The target was a CHAD domain-containing protein from Thermoprotei.

Target sequence: MPELSDVSTLFRDLENNVLRRDRISRRLRHLYQRASKDEDYTAIVEHVKSLRASRRALLRVLRELRKVELYGEYVDLVETIVGYVYAVGIHIEKELLAAVSEVLEKGRSTKEYVDEIRKVDMAELEELTRELESTLKAIKARAQS

Starting binder sequence: SLEELREKFKAIYEFLQEQGEAFEAEKRRLEEAGAPPEAIRELRRKYSRIFDKELREESKVLEQIAEEEAR

All structures and binding outcomes described here were computed rather than measured.

Step 1 introduced Y13S/S59N/E69L into the starting binder. Its Tyr13 had rested on target Gly83, Tyr84 and Val88, and its Ser59 had hydrogen-bonded to target Arg26. Binder Glu69 had made polar links to target Ser8, Arg12 and Tyr74 while lying against Phe11. Predicted binding improved, and this variant became the working design. Ser13 touched target Tyr84, Asn59 met target Leu19, and Leu69 settled among target Phe11, Tyr74 and Leu77. Leucine plausibly suited that hydrophobic patch better than a carboxylate, although no mutation was tested alone.

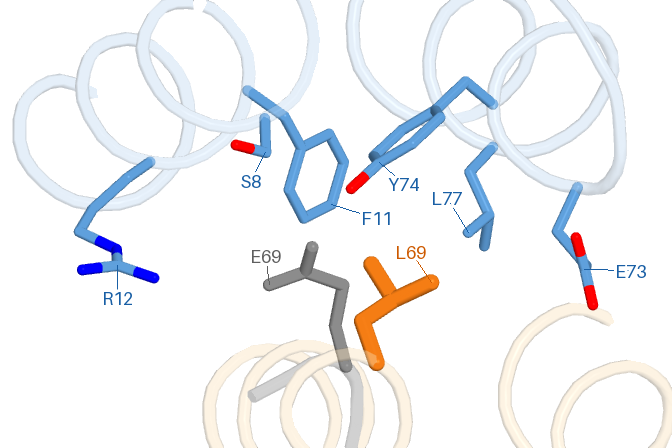
E69L beside target Ser8, Phe11, Arg12, Tyr74 and Leu77, with the old side chain gray, the new one orange and target residues blue. Dashes in these pictures mark polar contacts in a single prediction; the text follows the consensus of the predictions, so the two can differ.

Step 2 tested E24Q/L62V. Binder Glu24 had sat near the like-charged target Glu95, and binder Leu62 had nestled among target Glu15, Val18, Leu19 and Ile81. Engagement was predicted to fade sharply relative to the working design. Neither new residue held a stable contact, and the binder shifted. The shorter valine probably could not fill the space that leucine had occupied.

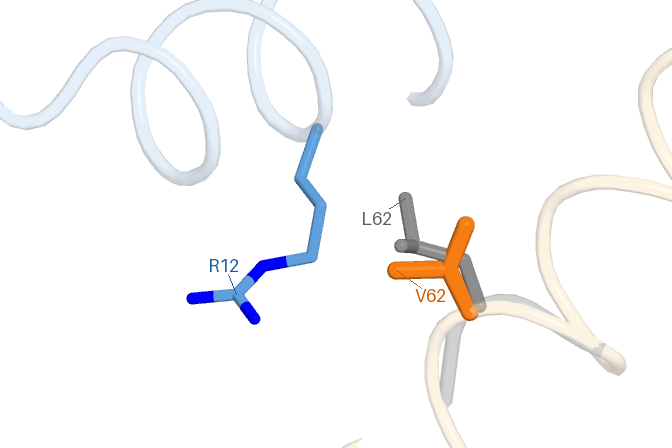
L62V and target Arg12, with the old binder overlaid on the new pose.

Step 3 made R44Y/R45Y. Binder Arg44 had formed salt bridges with target Glu95 and Glu102 and touched Tyr32 and Ala99, whereas binder Arg45 only grazed target Gln33. The mutations greatly decreased predicted affinity. The binder docked differently, with Tyr44 on target Val88, His91 and Ile92, and Tyr45 on target Arg29 and Ile92. Loss of charge pairing at position 44 was a likely cause.

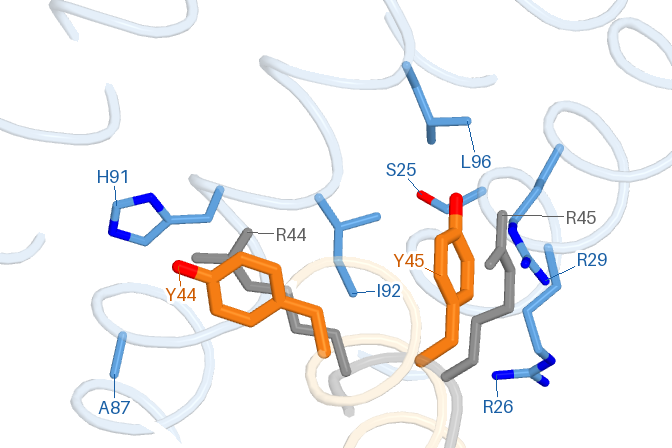
R44Y/R45Y near target Arg29, His91 and Ile92, with the old binder overlaid on the new pose.

Step 4 combined F23Y/K27S/R56Y. Binder Phe23 had leaned on target Glu95, binder Lys27 had paired with that same acid, and binder Arg56 had lain against target Arg26. This form was modelled to grip far less tightly. Tyr23 added a hydrogen bond to target Glu95, but Ser27 and Tyr56 found no lasting partners. A neutral hydroxyl may have been a poor substitute for the lysine's salt bridge.

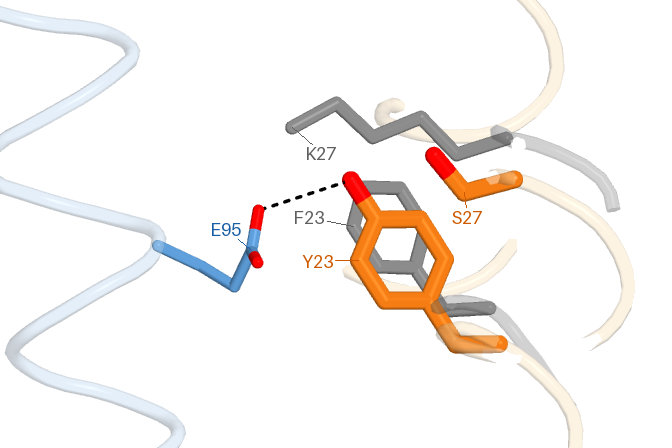
F23Y/K27S beside target Glu95.

Step 5 tested S13L/R44Y/R45Y. In the working design, Ser13 touched target Tyr84, Arg44 bridged target Glu95 and Glu102, and Arg45 brushed target Gln33. The variant came out worse in the prediction. The binder again adopted another pose, with Leu13 on target Asp76, Leu77 and Thr80 and both tyrosines reaching target Ile92. The smaller loss than in step 3 suggested that Leu13 partly compensated for the missing arginines.

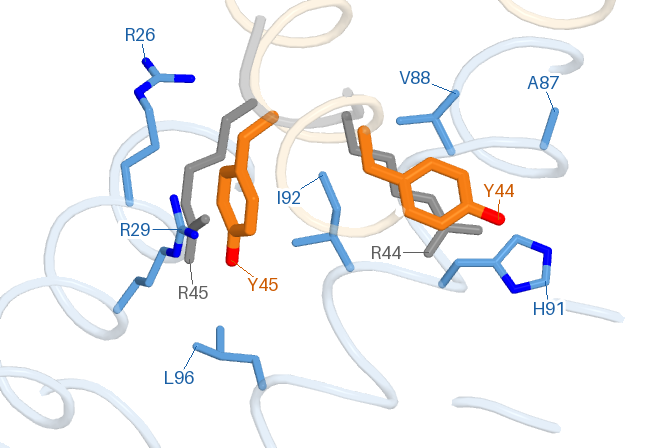
R44Y/R45Y near target Arg26, Arg29, Val88 and Ile92, with the old binder overlaid on the new pose.

Step 6, S13R/L62V, changed the binder serine beside target Tyr84 and the leucine among target Glu15, Val18, Leu19 and Ile81. Engagement was expected to weaken greatly. Arg13 still touched target Tyr84, while Val62 kept target Glu15 and Leu19 but lost Val18 and Ile81. This second large loss with L62V pointed to a need for leucine's reach, though a companion mutation was present each time.

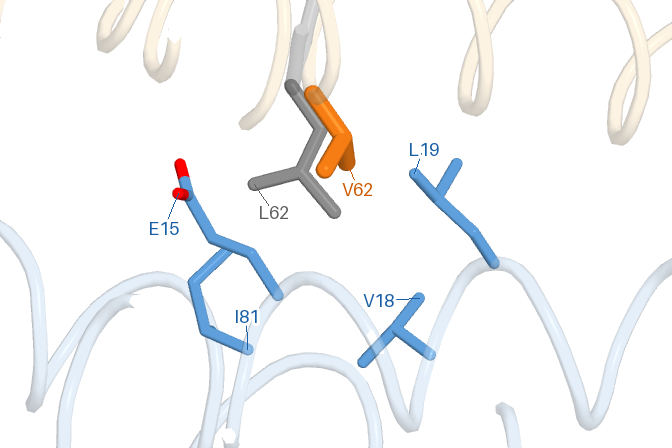
L62V among target Glu15, Val18, Leu19 and Ile81.

Step 7 introduced L16A/R56K, where binder Leu16 had contacted target Val88 and binder Arg56 had contacted target Arg26. The pair lowered computed affinity. Both replacements kept those partners, but binder Glu58 lost its hydrogen bond to target Tyr84. Alanine probably buried less of the target valine, although the contacts gave no clear explanation.

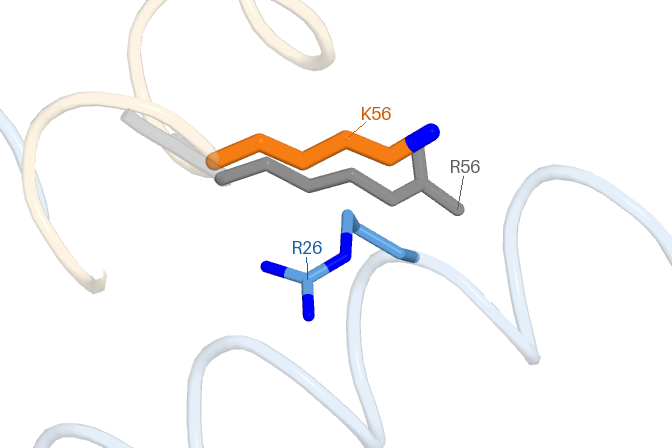
R56K beside target Arg26.

Step 8 made K27G/D52H. Binder Lys27 had formed a salt bridge with target Glu95, and binder Asp52 with target Arg29 while also touching Arg26. This form was predicted to hold the target less tightly. In a changed pose, Gly27 had no stable partner and His52 lay against target Asp22 and Tyr84. The lost charge pairs may have helped position the binder, and glycine also tends to destabilize helices.

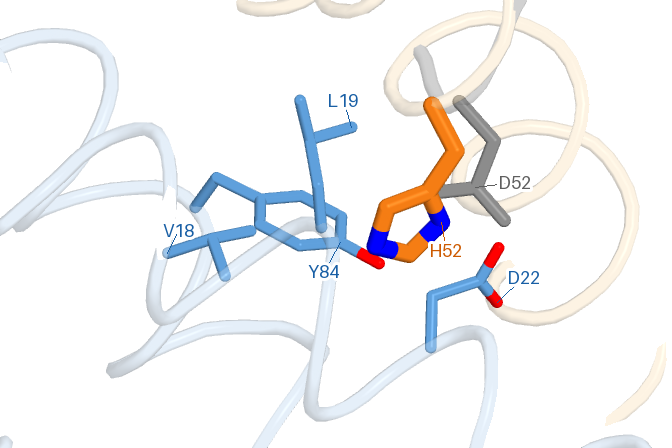
D52H near target Asp22 and Tyr84, with the old binder overlaid on the new pose.

Step 9 tested L2K/E63D. Binder Leu2 had rested on target Glu73 and Leu77, and binder Glu63 on target Leu19. Against the working design, predicted binding was far worse. Lys2 formed a salt bridge with target Glu73 but left Leu77, and Asp63 sat near the like-charged target Glu15. Binder Leu62 also lost target Val18. Reduced packing and charge repulsion may have combined, but the contacts did not explain the size of the loss.

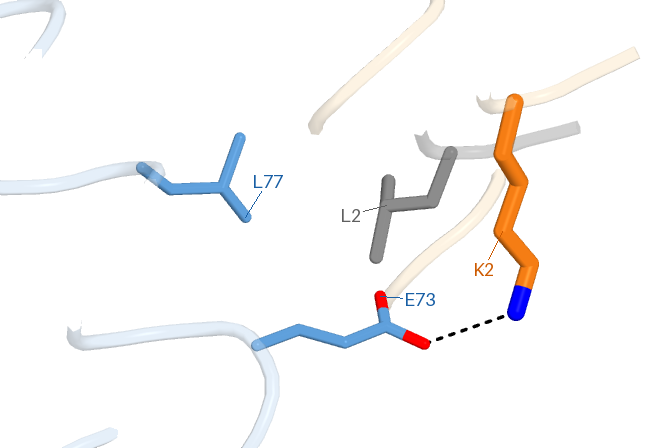
L2K beside target Glu73 and Leu77.

Step 10 combined S48N/L62F/E63K. Binder Ser48 had hydrogen-bonded to target Gln33, binder Leu62 had filled the site around target Val18 and Ile81, and binder Glu63 had touched target Leu19. Modelled engagement fell steeply. The binder could not be placed reliably, so the new contacts were unknown. Phenylalanine may have been too bulky at position 62, though either other mutation could have contributed.

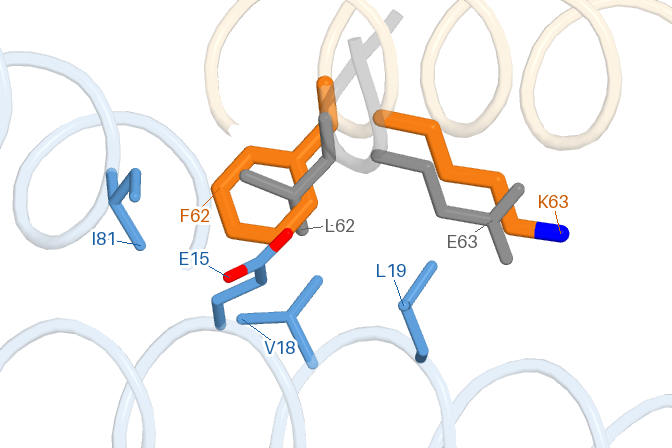
L62F/E63K with target Glu15, Val18, Leu19 and Ile81.

Step 11, K27Q/D52K, returned to the binder residues paired with target Glu95 and Arg29. Introducing it greatly reduced predicted affinity. The binder took a different pose, in which Gln27 made no persistent contact and Lys52 paired with target Asp22. A positive charge facing target Arg26 and Arg29 was probably unfavorable in the original pose, but, as in step 8, both salt bridges had been removed together.

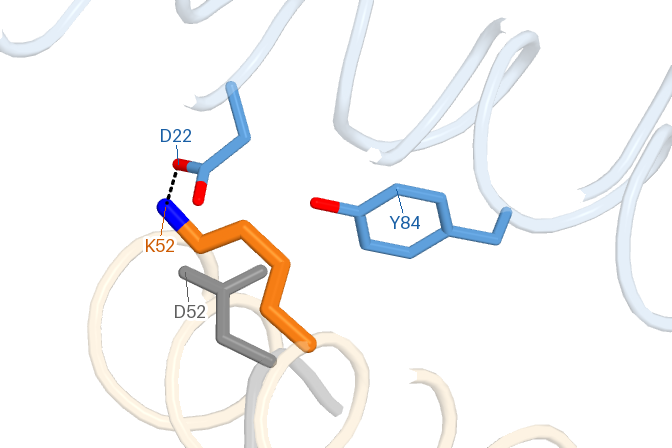
D52K near target Asp22 and Tyr84, with the old binder overlaid on the new pose.

Step 12 made L2I/E63D/I65M. Binder Leu2 had touched target Glu73 and Leu77, Glu63 had met target Leu19, and Ile65 had lain on target Phe11 and Leu77. This form was expected to grip about as tightly and was not retained. Ile2 preserved the leucine's contacts, Asp63 again approached target Glu15, and Met65 only skimmed target Leu77. E63D was thus tolerable here, which implicated Lys2, or its combination with Asp63, in step 9.

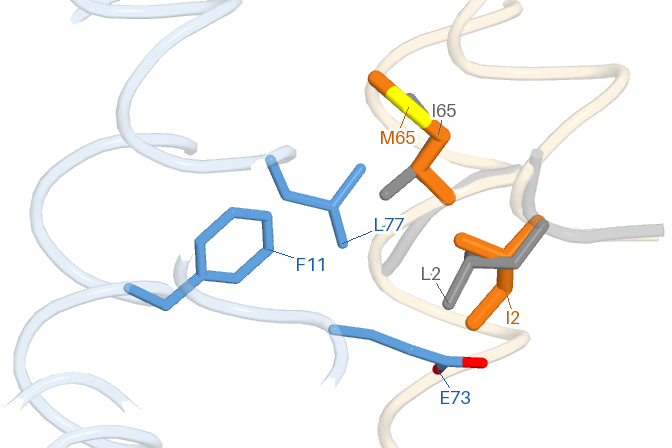
L2I/I65M near target Phe11, Glu73 and Leu77.

Step 13 tested R56I/E58V. Binder Arg56 had lain against the like-charged target Arg26, and binder Glu58 had hydrogen-bonded to target Tyr84 close to the acidic Asp22. The prediction was roughly equivalent, so the working design stayed. Ile56 made no regular contact, while Val58 still rested on target Tyr84. Relief of charge repulsion may have offset the lost interactions, and neither original side chain appeared essential.

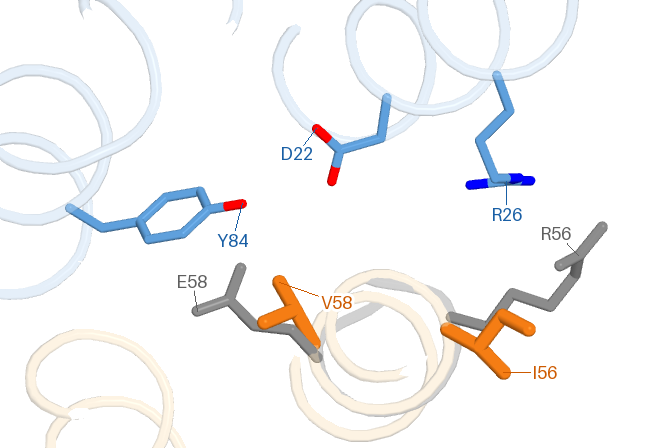
R56I/E58V near target Asp22, Arg26 and Tyr84.

Step 14 introduced L55T/E58L. Binder Leu55 had only brushed target Asp22, Arg29, Tyr84 and Ile92, and binder Glu58 had sat on target Tyr84 near Asp22. Engagement was predicted to strengthen, and both mutations entered the working design. Thr55 touched target Asp22 and hydrogen-bonded to Arg26, while Leu58 lay against target Tyr84. Binder Asn59 gained a hydrogen bond to target Asp22, and binder Phe51 reached target Ile92. A small polar residue plausibly suited the charged patch, while leucine covered the aromatic ring without repelling the nearby acid. Their separate contributions were unresolved.

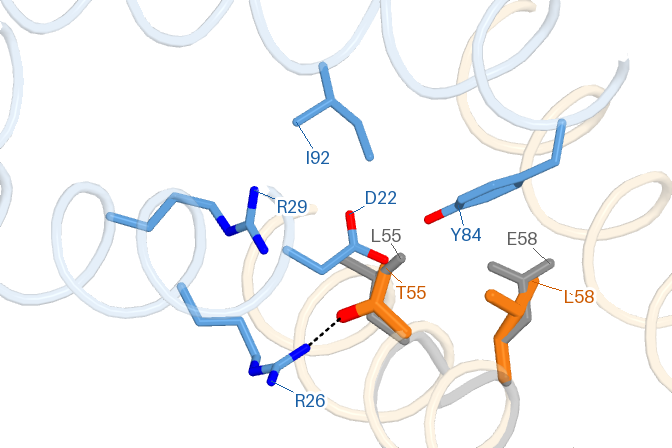
L55T/E58L among target Asp22, Arg26, Arg29, Tyr84 and Ile92.

Step 15 applied Q17A/S48G to this new working design. Its Gln17 had touched target Ala87, and its Ser48 had hydrogen-bonded to target Gln33. The mutations left computed affinity essentially unchanged and were not kept. Ala17 made only glancing contact with target Ala87 and Val88, as did Gly48 with target Arg29. The original contacts probably contributed little.

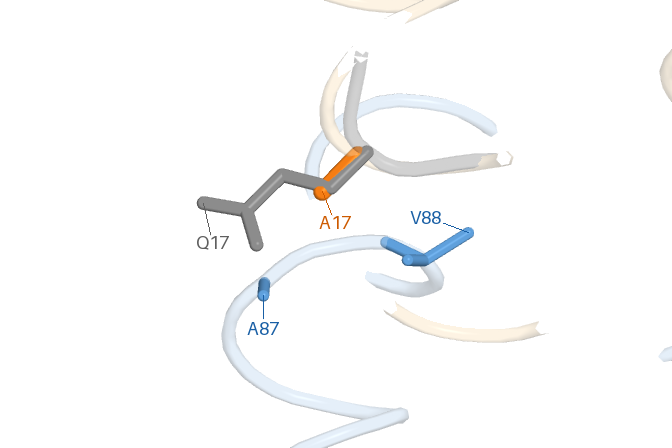
Q17A beside target Ala87 and Val88.

Step 16 made F9H/R56Q. Binder Phe9 had lain across target Thr80, Ile81 and Tyr84, and binder Arg56 against target Arg26. This form was modelled to grip less tightly. His9 kept target Thr80 and Tyr84 but lost Ile81, Gln56 still touched target Arg26, and binder Asn59 parted from target Asp22. Since Arg56 had been replaceable in step 13, the smaller, more polar ring at position 9 was the likelier cause.

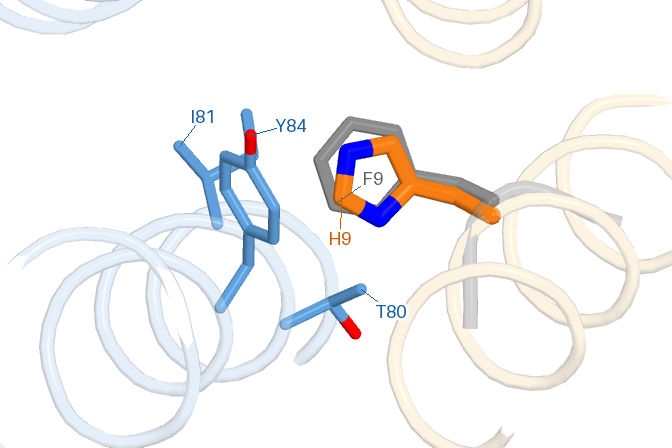
F9H beside target Thr80, Ile81 and Tyr84.

Step 17 tested E24A/L69F. Binder Glu24 had hydrogen-bonded to target His91 near Glu95, and binder Leu69 had contacted target Phe11, Tyr74 and Leu77. Predicted binding was about equal to that of the working design, which was retained. Ala24 had no stable partner, while Phe69 kept the leucine's contacts and added target Glu73. Binder Ile65 lost target Phe11. The patch apparently accommodated a larger hydrophobic residue without clear benefit.

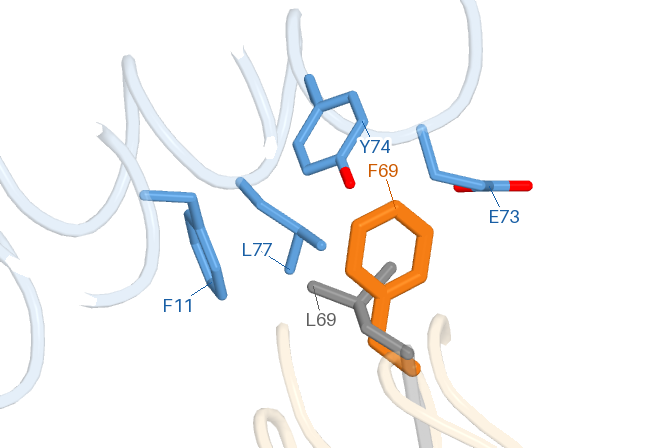
L69F among target Phe11, Glu73, Tyr74 and Leu77.

Step 18 combined L2R/E24Y/L69V. Binder Leu2 had touched target Glu73 and Leu77, Glu24 had bonded to target His91, and Leu69 had occupied the patch around target Phe11. Engagement was expected to remain about steady, and the variant was not adopted. Arg2 both lay against and formed a salt bridge with target Glu73, Tyr24 hydrogen-bonded to the backbone of target His91, and Val69 kept target Phe11 and Tyr74. New polar contacts may have balanced reduced packing on target Leu77. Positive charge at position 2 therefore seemed insufficient to explain step 9.

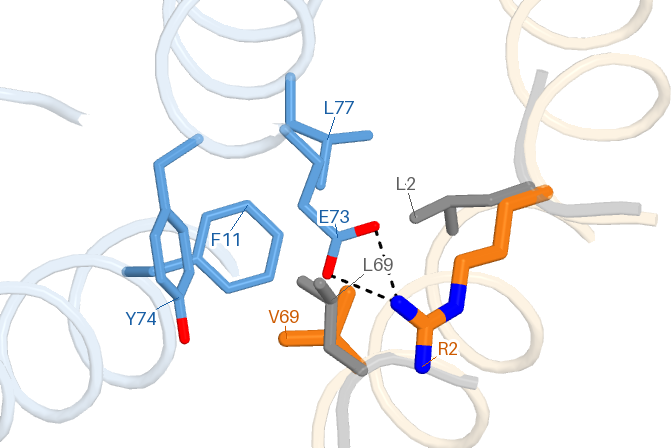
L2R/L69V near target Phe11, Glu73, Tyr74 and Leu77.

The best design overall came from step 14, carried Y13S/L55T/E58L/S59N/E69L, and was predicted to bind far better than the starting binder.

Final binder sequence: SLEELREKFKAISEFLQEQGEAFEAEKRRLEEAGAPPEAIRELRRKYSRIFDKETRELNKVLEQIAEELAR

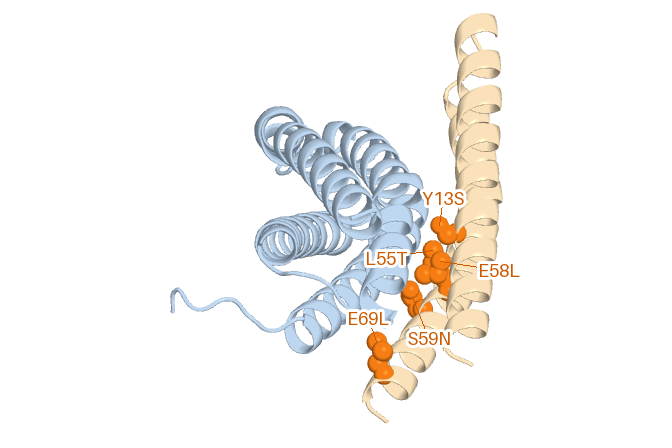
The final complex, with the target pale blue, the binder pale orange and side chains that differ from the start as orange spheres.

The predictions favored a binder with fitted hydrophobic contacts and complementary charges, although each preference was inferred from grouped mutations. The hydrophobic set comprised binder Leu62 against target Val18, Leu19 and Ile81; Phe9 across target Thr80, Ile81 and Tyr84; Leu58 on target Tyr84; probably Leu16 on target Val88; and a nonpolar residue of flexible size at position 69, beside target Phe11 and Tyr74. The favored charges were binder Lys27 and Arg44 facing the acidic patch of target Glu95 and Glu102, and binder Asp52 facing target Arg29. Neutral hydrogen-bonding residues at binder positions 55 and 59 suited target Asp22 and Arg26, while binder positions 17, 24 and 48 tolerated some variation. The predictions disfavored shrinking or enlarging binder Leu62, making position 9 polar, and removing or reversing the charges at positions 27, 44 and 52.